# Side-chain swaps in an antibody against a PAS domain S-box protein

The starting design is an antibody Fv whose heavy chain (HC) and light chain (LC) sit across a helical stretch and a neighbouring strand of the target, a PAS domain S-box protein. Nothing is measured in a lab: the structures and the effect of every swap are computed.

Target: MLELAVVMNAQGVVEEWTPPAVEFFGFSAEEAVGKSLGDLIVPEALRPYHDMGFKRYVQTRQAHCVGFVVEIEALHKDGRLVPIEMKILPTEASEDLLFQAHIRRLTPES

Starting design: VH: QVQLVESGGGVVQPGRSLRLSCAASGFTLSDYFMHWVRQTTGKGLEWVAIISDDGDDKYYADSVKGRLTISRDNSKNTLYLQMNSLRVEDTALYYCARGMPGGYDWLGALDIWGQGTMVTVSS VL: DIQMTQSPSTLSASVGDRVTITCRASQSVFSYLAWYQQKPGKAPNLLIYKANRLQSGVPSRFSGSGSGTEFTLTISSLQPDDFATYYCQQNLLPQTFGQGTRVEIK

The two are predicted to dock like this:
Amino acid sequence: MLELAVVMNAQGVVEEWTPPAVEFFGFSAEEAVGKSLGDLIVPEALRPYHDMGFKRYVQTRQAHCVGFVVEIEALHKDGRLVPIEMKILPTEASEDLLFQAHIRRLTPES
Amino acid sequence: QVQLVESGGGVVQPGRSLRLSCAASGFTLSDYFMHWVRQTTGKGLEWVAIISDDGDDKYYADSVKGRLTISRDNSKNTLYLQMNSLRVEDTALYYCARGMPGGYDWLGALDIWGQGTMVTVSS
Amino acid sequence: DIQMTQSPSTLSASVGDRVTITCRASQSVFSYLAWYQQKPGKAPNLLIYKANRLQSGVPSRFSGSGSGTEFTLTISSLQPDDFATYYCQQNLLPQTFGQGTRVEIK
């Protein structure tokens, strides 16, 4: 029942990994920061689709105000799959182009 | 009303070419990834190709690579399939179909289909 | 390519019956699976996407379940309008369809 946010750059590399994300996914901030979000939580077979979709979103983001939204079975550190919705939006807070991934767990009854 | 209408099918000899068109109405084509799917009584439904919303990226079934080319003209709200070096096994009813949007648009189900245009390749 | 195998190939049932169609993938497709209904002379219609999501306008007697390699389409109470052929489709690239299940009304 958690909703959380993490921060990444335009290449999808994690820059902030919050305490709720540690609890949700099992990766510590030290394990996650500097890694591709796709490499951490997207199953290997789906990573090319994630990478292609995010790269295209970065290039076209102003045309898609809803954000980069996916519903996937994400990987926990222990290898189990957790159904999530992930919504990625740019953060225009500074000269650096950063993105915030908003993640919530999906339930069968939702 | 949301609609896809295919055209350009016909009877052709092996080795010849055809160009299929798919006219979209009731929605903006440039918001969607688009597909071609074909159907025969012998092989059932066979996915053919996908094209990204801006037309820059394309992916094909192995059976058609190098011979069939998907393209789009978003200003005309139209999808195309250029079919070269046609073979008898390309004989099928060809549908265009709309991919459901999402972050992984490549993986969307096909929520709107045309009625199809028949291509018959025979000598 | 990921092969999709449907069972049964043909199914006979009466109005009111609970009907179950199974689709098996040769390797995991996660939840990227769709179900379509096709009537003679018509294009397929999307029923279910992402394994268990009901498409808008589709009657609630249709439901989908499964993930990974095993998936099920269920019609809770078969109606005369449900006489058709049903296809599963996995949506990873290249996409592939099952061979179809023809549902006949007794």

Numbering is sequential along each chain, and residues without HC or LC belong to the target. HC Tyr104 lies between helix and strand, beside a backbone hydrogen bond from HC Gly103 to Val69. HC Trp106 covers Tyr49 and Met52, HC aspartates pair with Arg56, and the LC loops reach from Pro43 and Leu46 across to Glu71 and Glu73. Each variant is built from the incumbent, the best design so far.

1. What does HC Asp54→Leu + LC Tyr32→Phe + LC Lys50→Leu do to predicted affinity? The old residues, respectively, pair with Arg56, rest on Leu46 and hydrogen-bond to the Glu71 backbone. Predicted affinity rises, and this variant becomes the incumbent. HC Leu54 only grazes Arg56, but HC Asp56 gains a salt bridge to it. LC Phe32 stays on Leu46, and LC Leu50 lies against Glu71. Less polar side chains may be cheaper to bury here, though no swap can be credited alone.

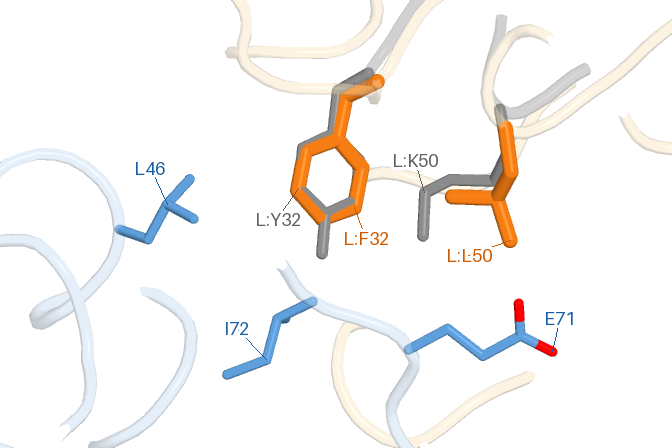
LC Tyr32→Phe and LC Lys50→Leu, old side chains gray and new ones orange, with the target's Leu46, Glu71 and Ile72 in blue. Only one of the repeated predictions is pictured each time, with dashes for its possible hydrogen bonds; the text counts only contacts that most of the models share.

2. Is HC Asp53→Glu + HC Tyr104→Met + LC Leu93→Phe a predicted upgrade? HC Asp53 pairs with Arg56, and LC Leu93 holds Tyr49. HC Tyr104 nestles among Tyr49, His50, Phe68, Val70 and Ile72, hydrogen-bonding to His50. No, it is a large predicted downgrade. No reliable pose emerges, so losing the tyrosine's ring and hydroxyl is only a plausible cause.

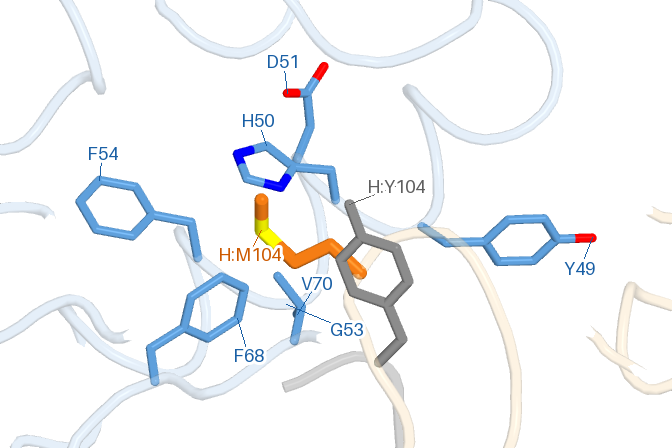
HC Tyr104→Met, overlaid on the earlier pose, among Tyr49, His50, Phe68 and Val70.

3. With HC Asp53→Gly + HC Tyr104→Lys + LC Phe30→Tyr, would the modelled grip be firmer? Besides those same two HC sites, this alters a ring touching Pro43, Ala45, Leu46 and Leu81. No, the modelled grip is far weaker, and the binder cannot be placed with confidence. Burying lysine among nonpolar residues is probably costly, although removing an Arg56 partner or adding a hydroxyl could also matter.

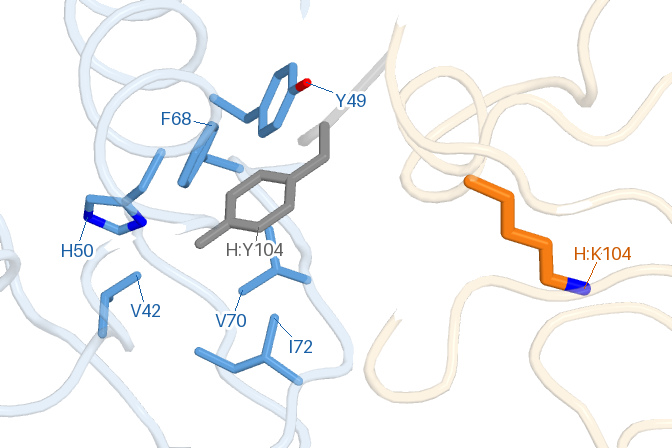
HC Tyr104→Lys, overlaid on the earlier pose, among Tyr49, His50, Phe68 and Ile72.

4. Imagine HC Leu54→Thr + LC Phe30→Trp + LC Leu50→Lys + LC Leu92→Ile: how would computed affinity compare? The old residues, in order, graze Arg56, cover the Leu46 patch, lie against Glu71, and brush Leu46 and Tyr49. Computed affinity is far lower, with no dependable pose. Tryptophan may be too bulky for the patch, but the other swaps obscure the cause.

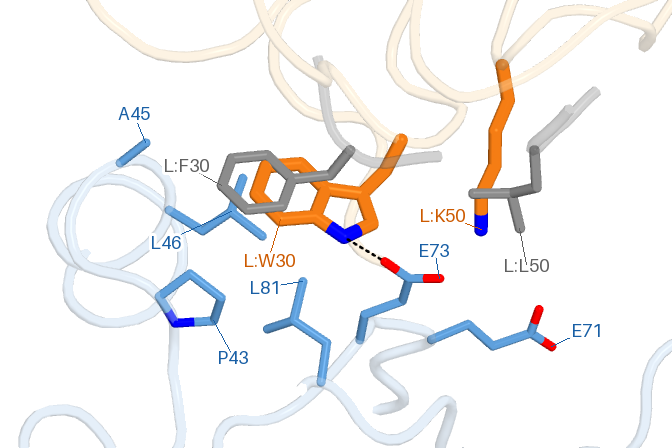
LC Phe30→Trp and LC Leu50→Lys near Pro43, Leu46, Glu71 and Leu81.

5. Does LC Ser31→Asn, replacing a hydrogen-bond partner of Glu73, make the binder less effective? Yes, it is predicted to be far less effective. The asparagine merely brushes Glu71, the pose shifts, and HC Gly103 loses its bond to Val69. In this background, the longer side chain seems to upset alignment along the target's strand.

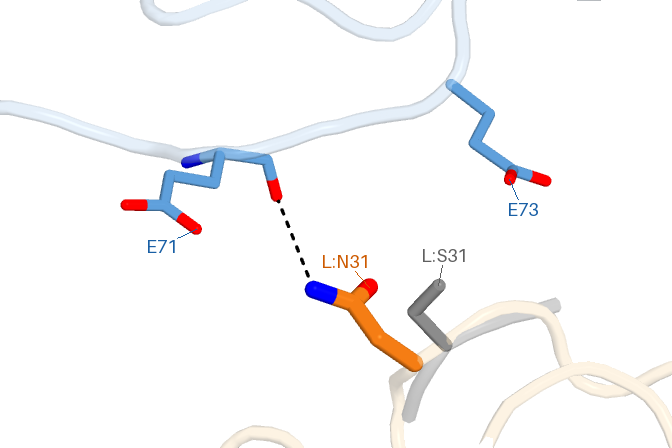
LC Ser31→Asn beside Glu71 and Glu73.

6. What does LC Leu92→Tyr do to affinity, given that the leucine only skims Leu46 and Tyr49? It lowers predicted affinity sharply. The tyrosine presses against both residues, but the binder moves and LC Phe30 loses Ala45. The larger ring apparently gains local contact at the expense of the overall fit.

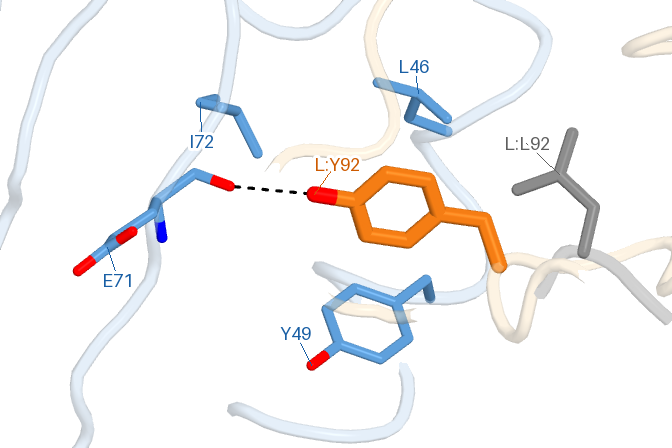
LC Leu92→Tyr with Leu46, Tyr49, Glu71 and Ile72.

7. Is HC Leu54→Val + HC Leu107→Phe + LC Phe32→Asn + LC Leu50→Glu an upgrade? The first site grazes Arg56, while the others rest on Tyr49, Leu46 and Glu71. No, it is a steep computed downgrade. HC Phe107 keeps Tyr49, LC Asn32 scarcely reaches Leu46, and the other two disengage. The shifted binder picks up Pro48, Met52 and Lys55 contacts but loses Ala45 packing and the backbone bonds to Val69 and Tyr49. Repulsion between LC Glu50 and Glu71 may contribute.

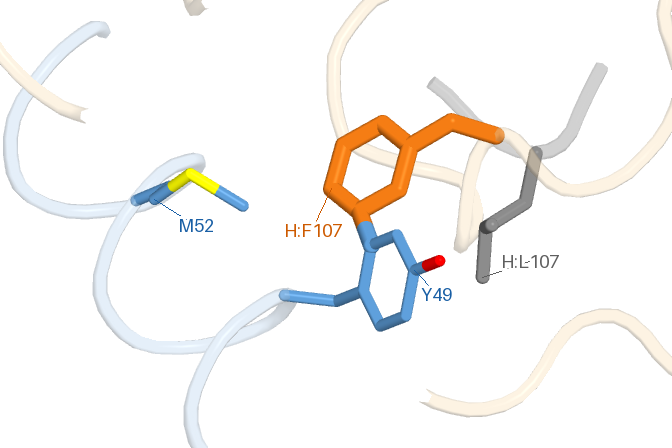
HC Leu107→Phe beside Tyr49 and Met52.

8. Given HC Gly102→Asp + HC Gly108→Ser + LC Ser31→Asn + LC Asn52→Leu, would the binder hold on more firmly? HC Gly102 brushes Val69, LC Ser31 bonds to Glu73, and the others lack steady contact. Yes, a firmer hold is predicted, and this becomes the incumbent. LC Asn31 hydrogen-bonds to the Glu71 backbone, HC Asp102 skims Val69 and Val70, LC Leu52 grazes Ser110, and HC Ser108 stays clear. The gain comes despite LC Arg53 nearing the like-charged Arg104 and LC Leu93 losing its bond to Tyr49. Since LC Asn31 hurts alone, its companions probably help accommodate it.

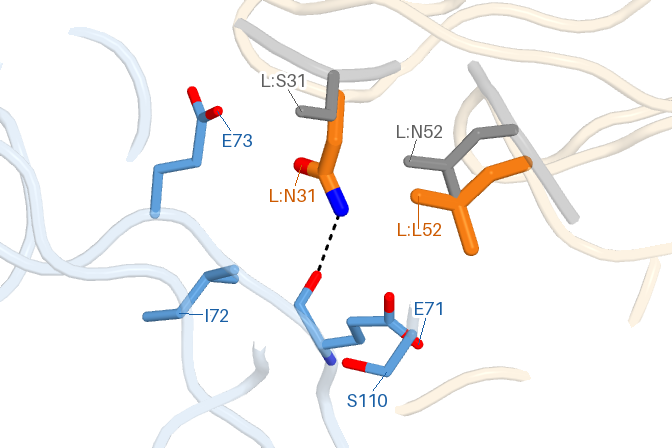
LC Ser31→Asn and LC Asn52→Leu with Glu71, Glu73 and Ser110.

9. Picture the incumbent with HC Thr28→Ser + HC Met100→Gln + HC Asp102→Gly + LC Leu52→Ser: how would affinity compare? Only the last two touch the target, lightly, at Val69, Val70 and Ser110. Expected affinity is comparable, and the incumbent stays. HC Gly102 brushes Val69 while the rest make no lasting contact, suggesting that neither HC Asp102 nor LC Leu52 is essential.

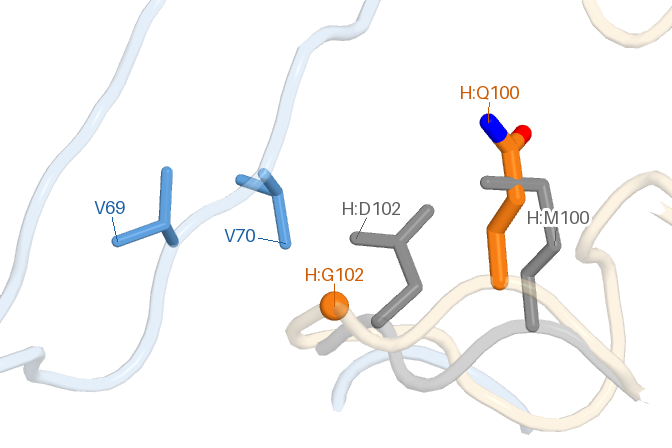
HC Asp102→Gly and HC Met100→Gln with Val69 and Val70.

10. Does LC Gln95→Arg, at a site without steady target contact, make the binder less effective? No, it is predicted to be more effective and becomes the incumbent. The arginine also stays off the target, but LC Leu93 regains its backbone bond to Tyr49. The benefit may be indirect, through the shape of their shared loop.

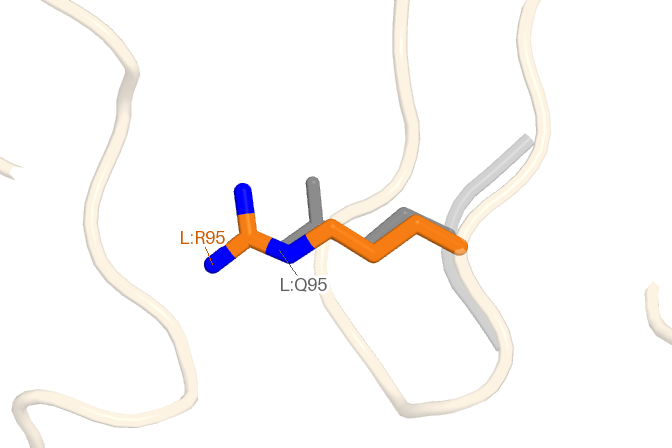
LC Gln95→Arg, with no target residue near enough to draw.

11. What does LC Leu52→Phe do to affinity, with the leucine now out of steady contact? Predicted affinity holds level, and the incumbent stays. The ring only brushes Glu71 and Ser110, probably burying too little surface to matter.

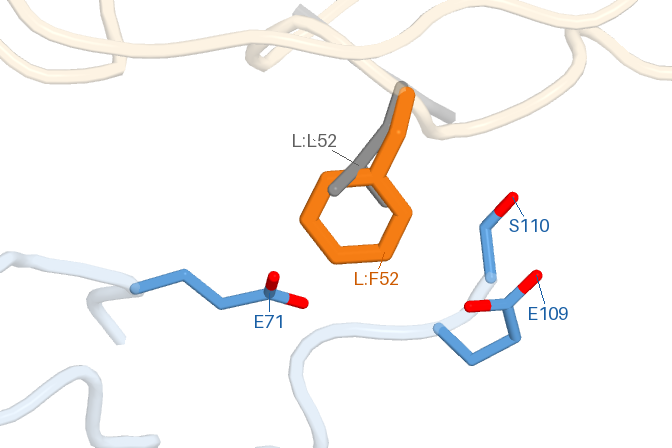
LC Leu52→Phe near Glu71, Glu109 and Ser110.

12. Is HC Asp105→Leu an upgrade, where the aspartate forms a salt bridge with Arg56? No, it is a predicted sideways move and is not kept. Leucine lies against Arg56 instead, so packing may roughly repay the lost charge pairing.

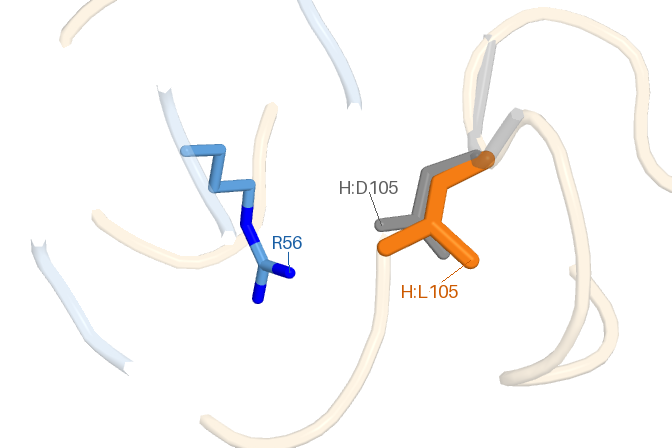
HC Asp105→Leu beside Arg56.

13. Would HC Asp53→Asn + HC Leu107→Gly + LC Phe32→Leu + LC Arg53→Lys give a firmer hold? The charged residues pair with Arg56 and Glu71, HC Leu107 covers Tyr49, and LC Phe32 meets Leu46 and Ile72. No, the computed hold is far weaker. LC Lys53 keeps its salt bridge, and HC Asn53 rests on Arg56 and bonds to Gln59, but HC Gly107 and LC Leu32 hardly reach the target. The binder shifts, gaining contacts around Met52 and Lys55 while losing the Val69 bond and packing on Leu81 and Glu71. Smaller nonpolar side chains and a lost charge plausibly unseat it.

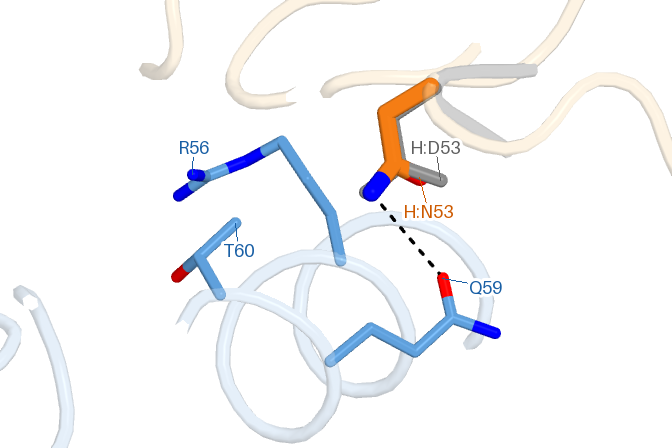
HC Asp53→Asn near Arg56, Gln59 and Thr60, with the old binder overlaid on the new pose.

14. Suppose the swaps are HC Asp102→Asn + LC Phe30→Leu + LC Arg53→Ser: how would affinity compare? The old residues skim Val69 and Val70, cover the Leu46 patch, and pair with Glu71. Modelled affinity is far lower. LC Leu30 retains only Pro43 and Leu46, HC Asn102 grazes Val69, LC Ser53 grazes Glu71, and LC Phe32 loses Ile72. Thinner packing and the missing salt bridge are both likely costs.

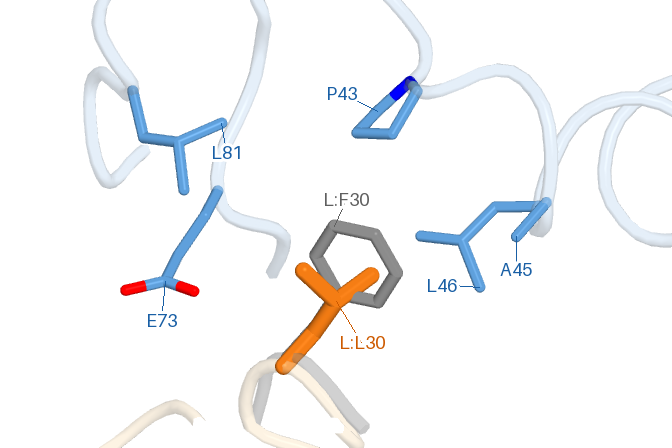
LC Phe30→Leu with Pro43, Ala45, Leu46 and Leu81.

15. Does HC Leu107→Tyr + LC Phe30→Leu + LC Phe32→Arg + LC Leu52→Val make the binder less effective? The first three cover Tyr49, the Leu46 patch and Ile72, while the last sits free. Yes, predicted binding is much poorer. HC Tyr107 keeps Tyr49, LC Leu30 keeps only Leu46, and LC Arg32 and LC Val52 just brush Glu71 and Glu109. Hydrogen bonds to Glu71 and Tyr49 disappear. Removing both LC rings probably strips away important nonpolar packing.

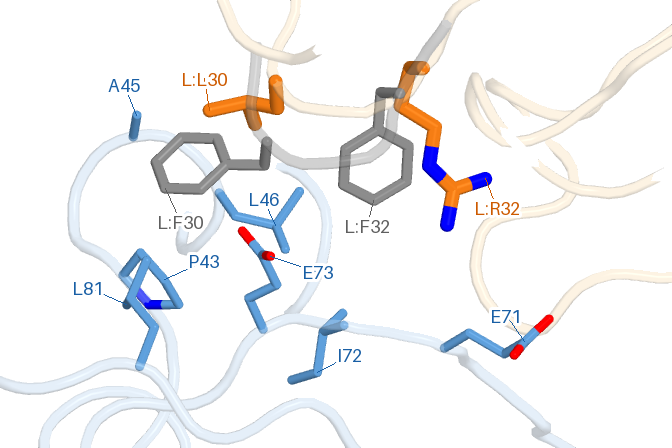
LC Phe30→Leu and LC Phe32→Arg with Leu46, Glu71, Ile72 and Leu81.

16. What does HC Phe33→Tyr + LC Phe30→Leu + LC Leu50→Lys + LC Leu93→Val do to affinity? These sites rest on Arg56, the Leu46 patch, Glu71 and Tyr49, respectively. Computed affinity falls steeply. HC Tyr33 and LC Lys50 keep only glancing contact, LC Leu30 misses Ala45 and Leu81, and LC Val93 meets Tyr49 without the backbone bond. Several losses seem to add up.

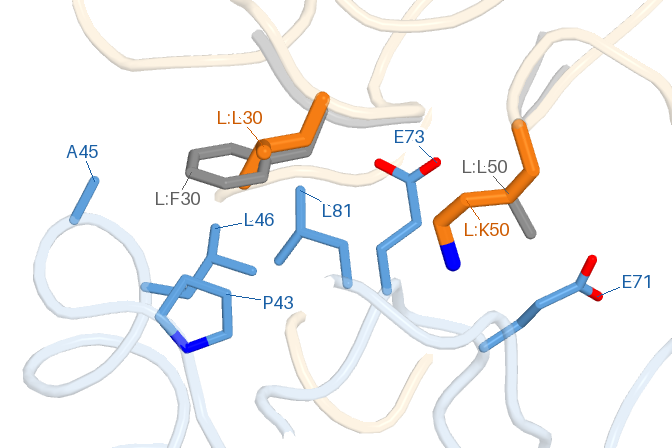
LC Phe30→Leu and LC Leu50→Lys with Ala45, Leu46, Glu71 and Leu81.

17. Is LC Phe30→Met an upgrade on the ring spanning Pro43, Ala45, Leu46 and Leu81? No, it is a predicted downgrade. Methionine holds only Leu46. HC Tyr104 gains Leu46, but HC Trp106 loses Met52, LC Phe32 loses Ile72, and LC Leu93 loses its hydrogen bond. This lone swap suggests that the patch needs phenylalanine's flat shape as well as its nonpolar character.

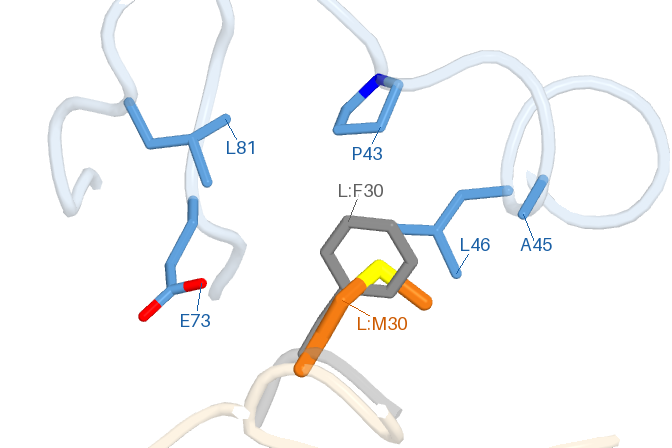
LC Phe30→Met with Pro43, Ala45, Leu46 and Leu81.

The best design is variant 10, predicted to bind far better than the start, with a confidently modelled interface. It carries HC Leu54, HC Asp102, HC Ser108, LC Asn31, LC Phe32, LC Leu50, LC Leu52 and LC Arg95.

Final design: VH: QVQLVESGGGVVQPGRSLRLSCAASGFTLSDYFMHWVRQTTGKGLEWVAIISDLGDDKYYADSVKGRLTISRDNSKNTLYLQMNSLRVEDTALYYCARGMPDGYDWLSALDIWGQGTMVTVSS VL: DIQMTQSPSTLSASVGDRVTITCRASQSVFNFLAWYQQKPGKAPNLLIYLALRLQSGVPSRFSGSGSGTEFTLTISSLQPDDFATYYCQQNLLPRTFGQGTRVEIK

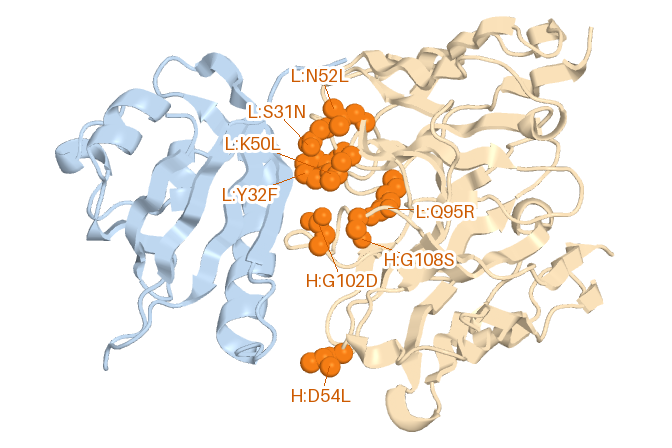
The whole final complex, target pale blue and binder pale orange, with side chains that differ from the start as orange spheres.

The predictions favor an aromatic core: HC Tyr104 between helix and strand, LC Phe30 on the Leu46 patch, and LC Phe32 over Leu46 and Ile72. Of these, only LC Phe30 is tested alone. Nonpolar HC Trp106, HC Leu107 and LC Leu93 surround Tyr49.

Around that core, they favor complementary charge and hydrogen bonds. HC Asp53 pairs with Arg56, and LC Arg53 with Glu71 beside LC Leu50, while HC Gly103, LC Asn31 and LC Ser67 bond along the strand to Val69, Glu71 and Glu73. HC positions 102 and 105 and LC position 52 tolerate some change.

They disfavor replacing the core rings, putting a charge at LC position 50 or adding a bulky ring at LC position 92. Every variant that shifts the pose is predicted to bind far worse, even when it gains new contacts.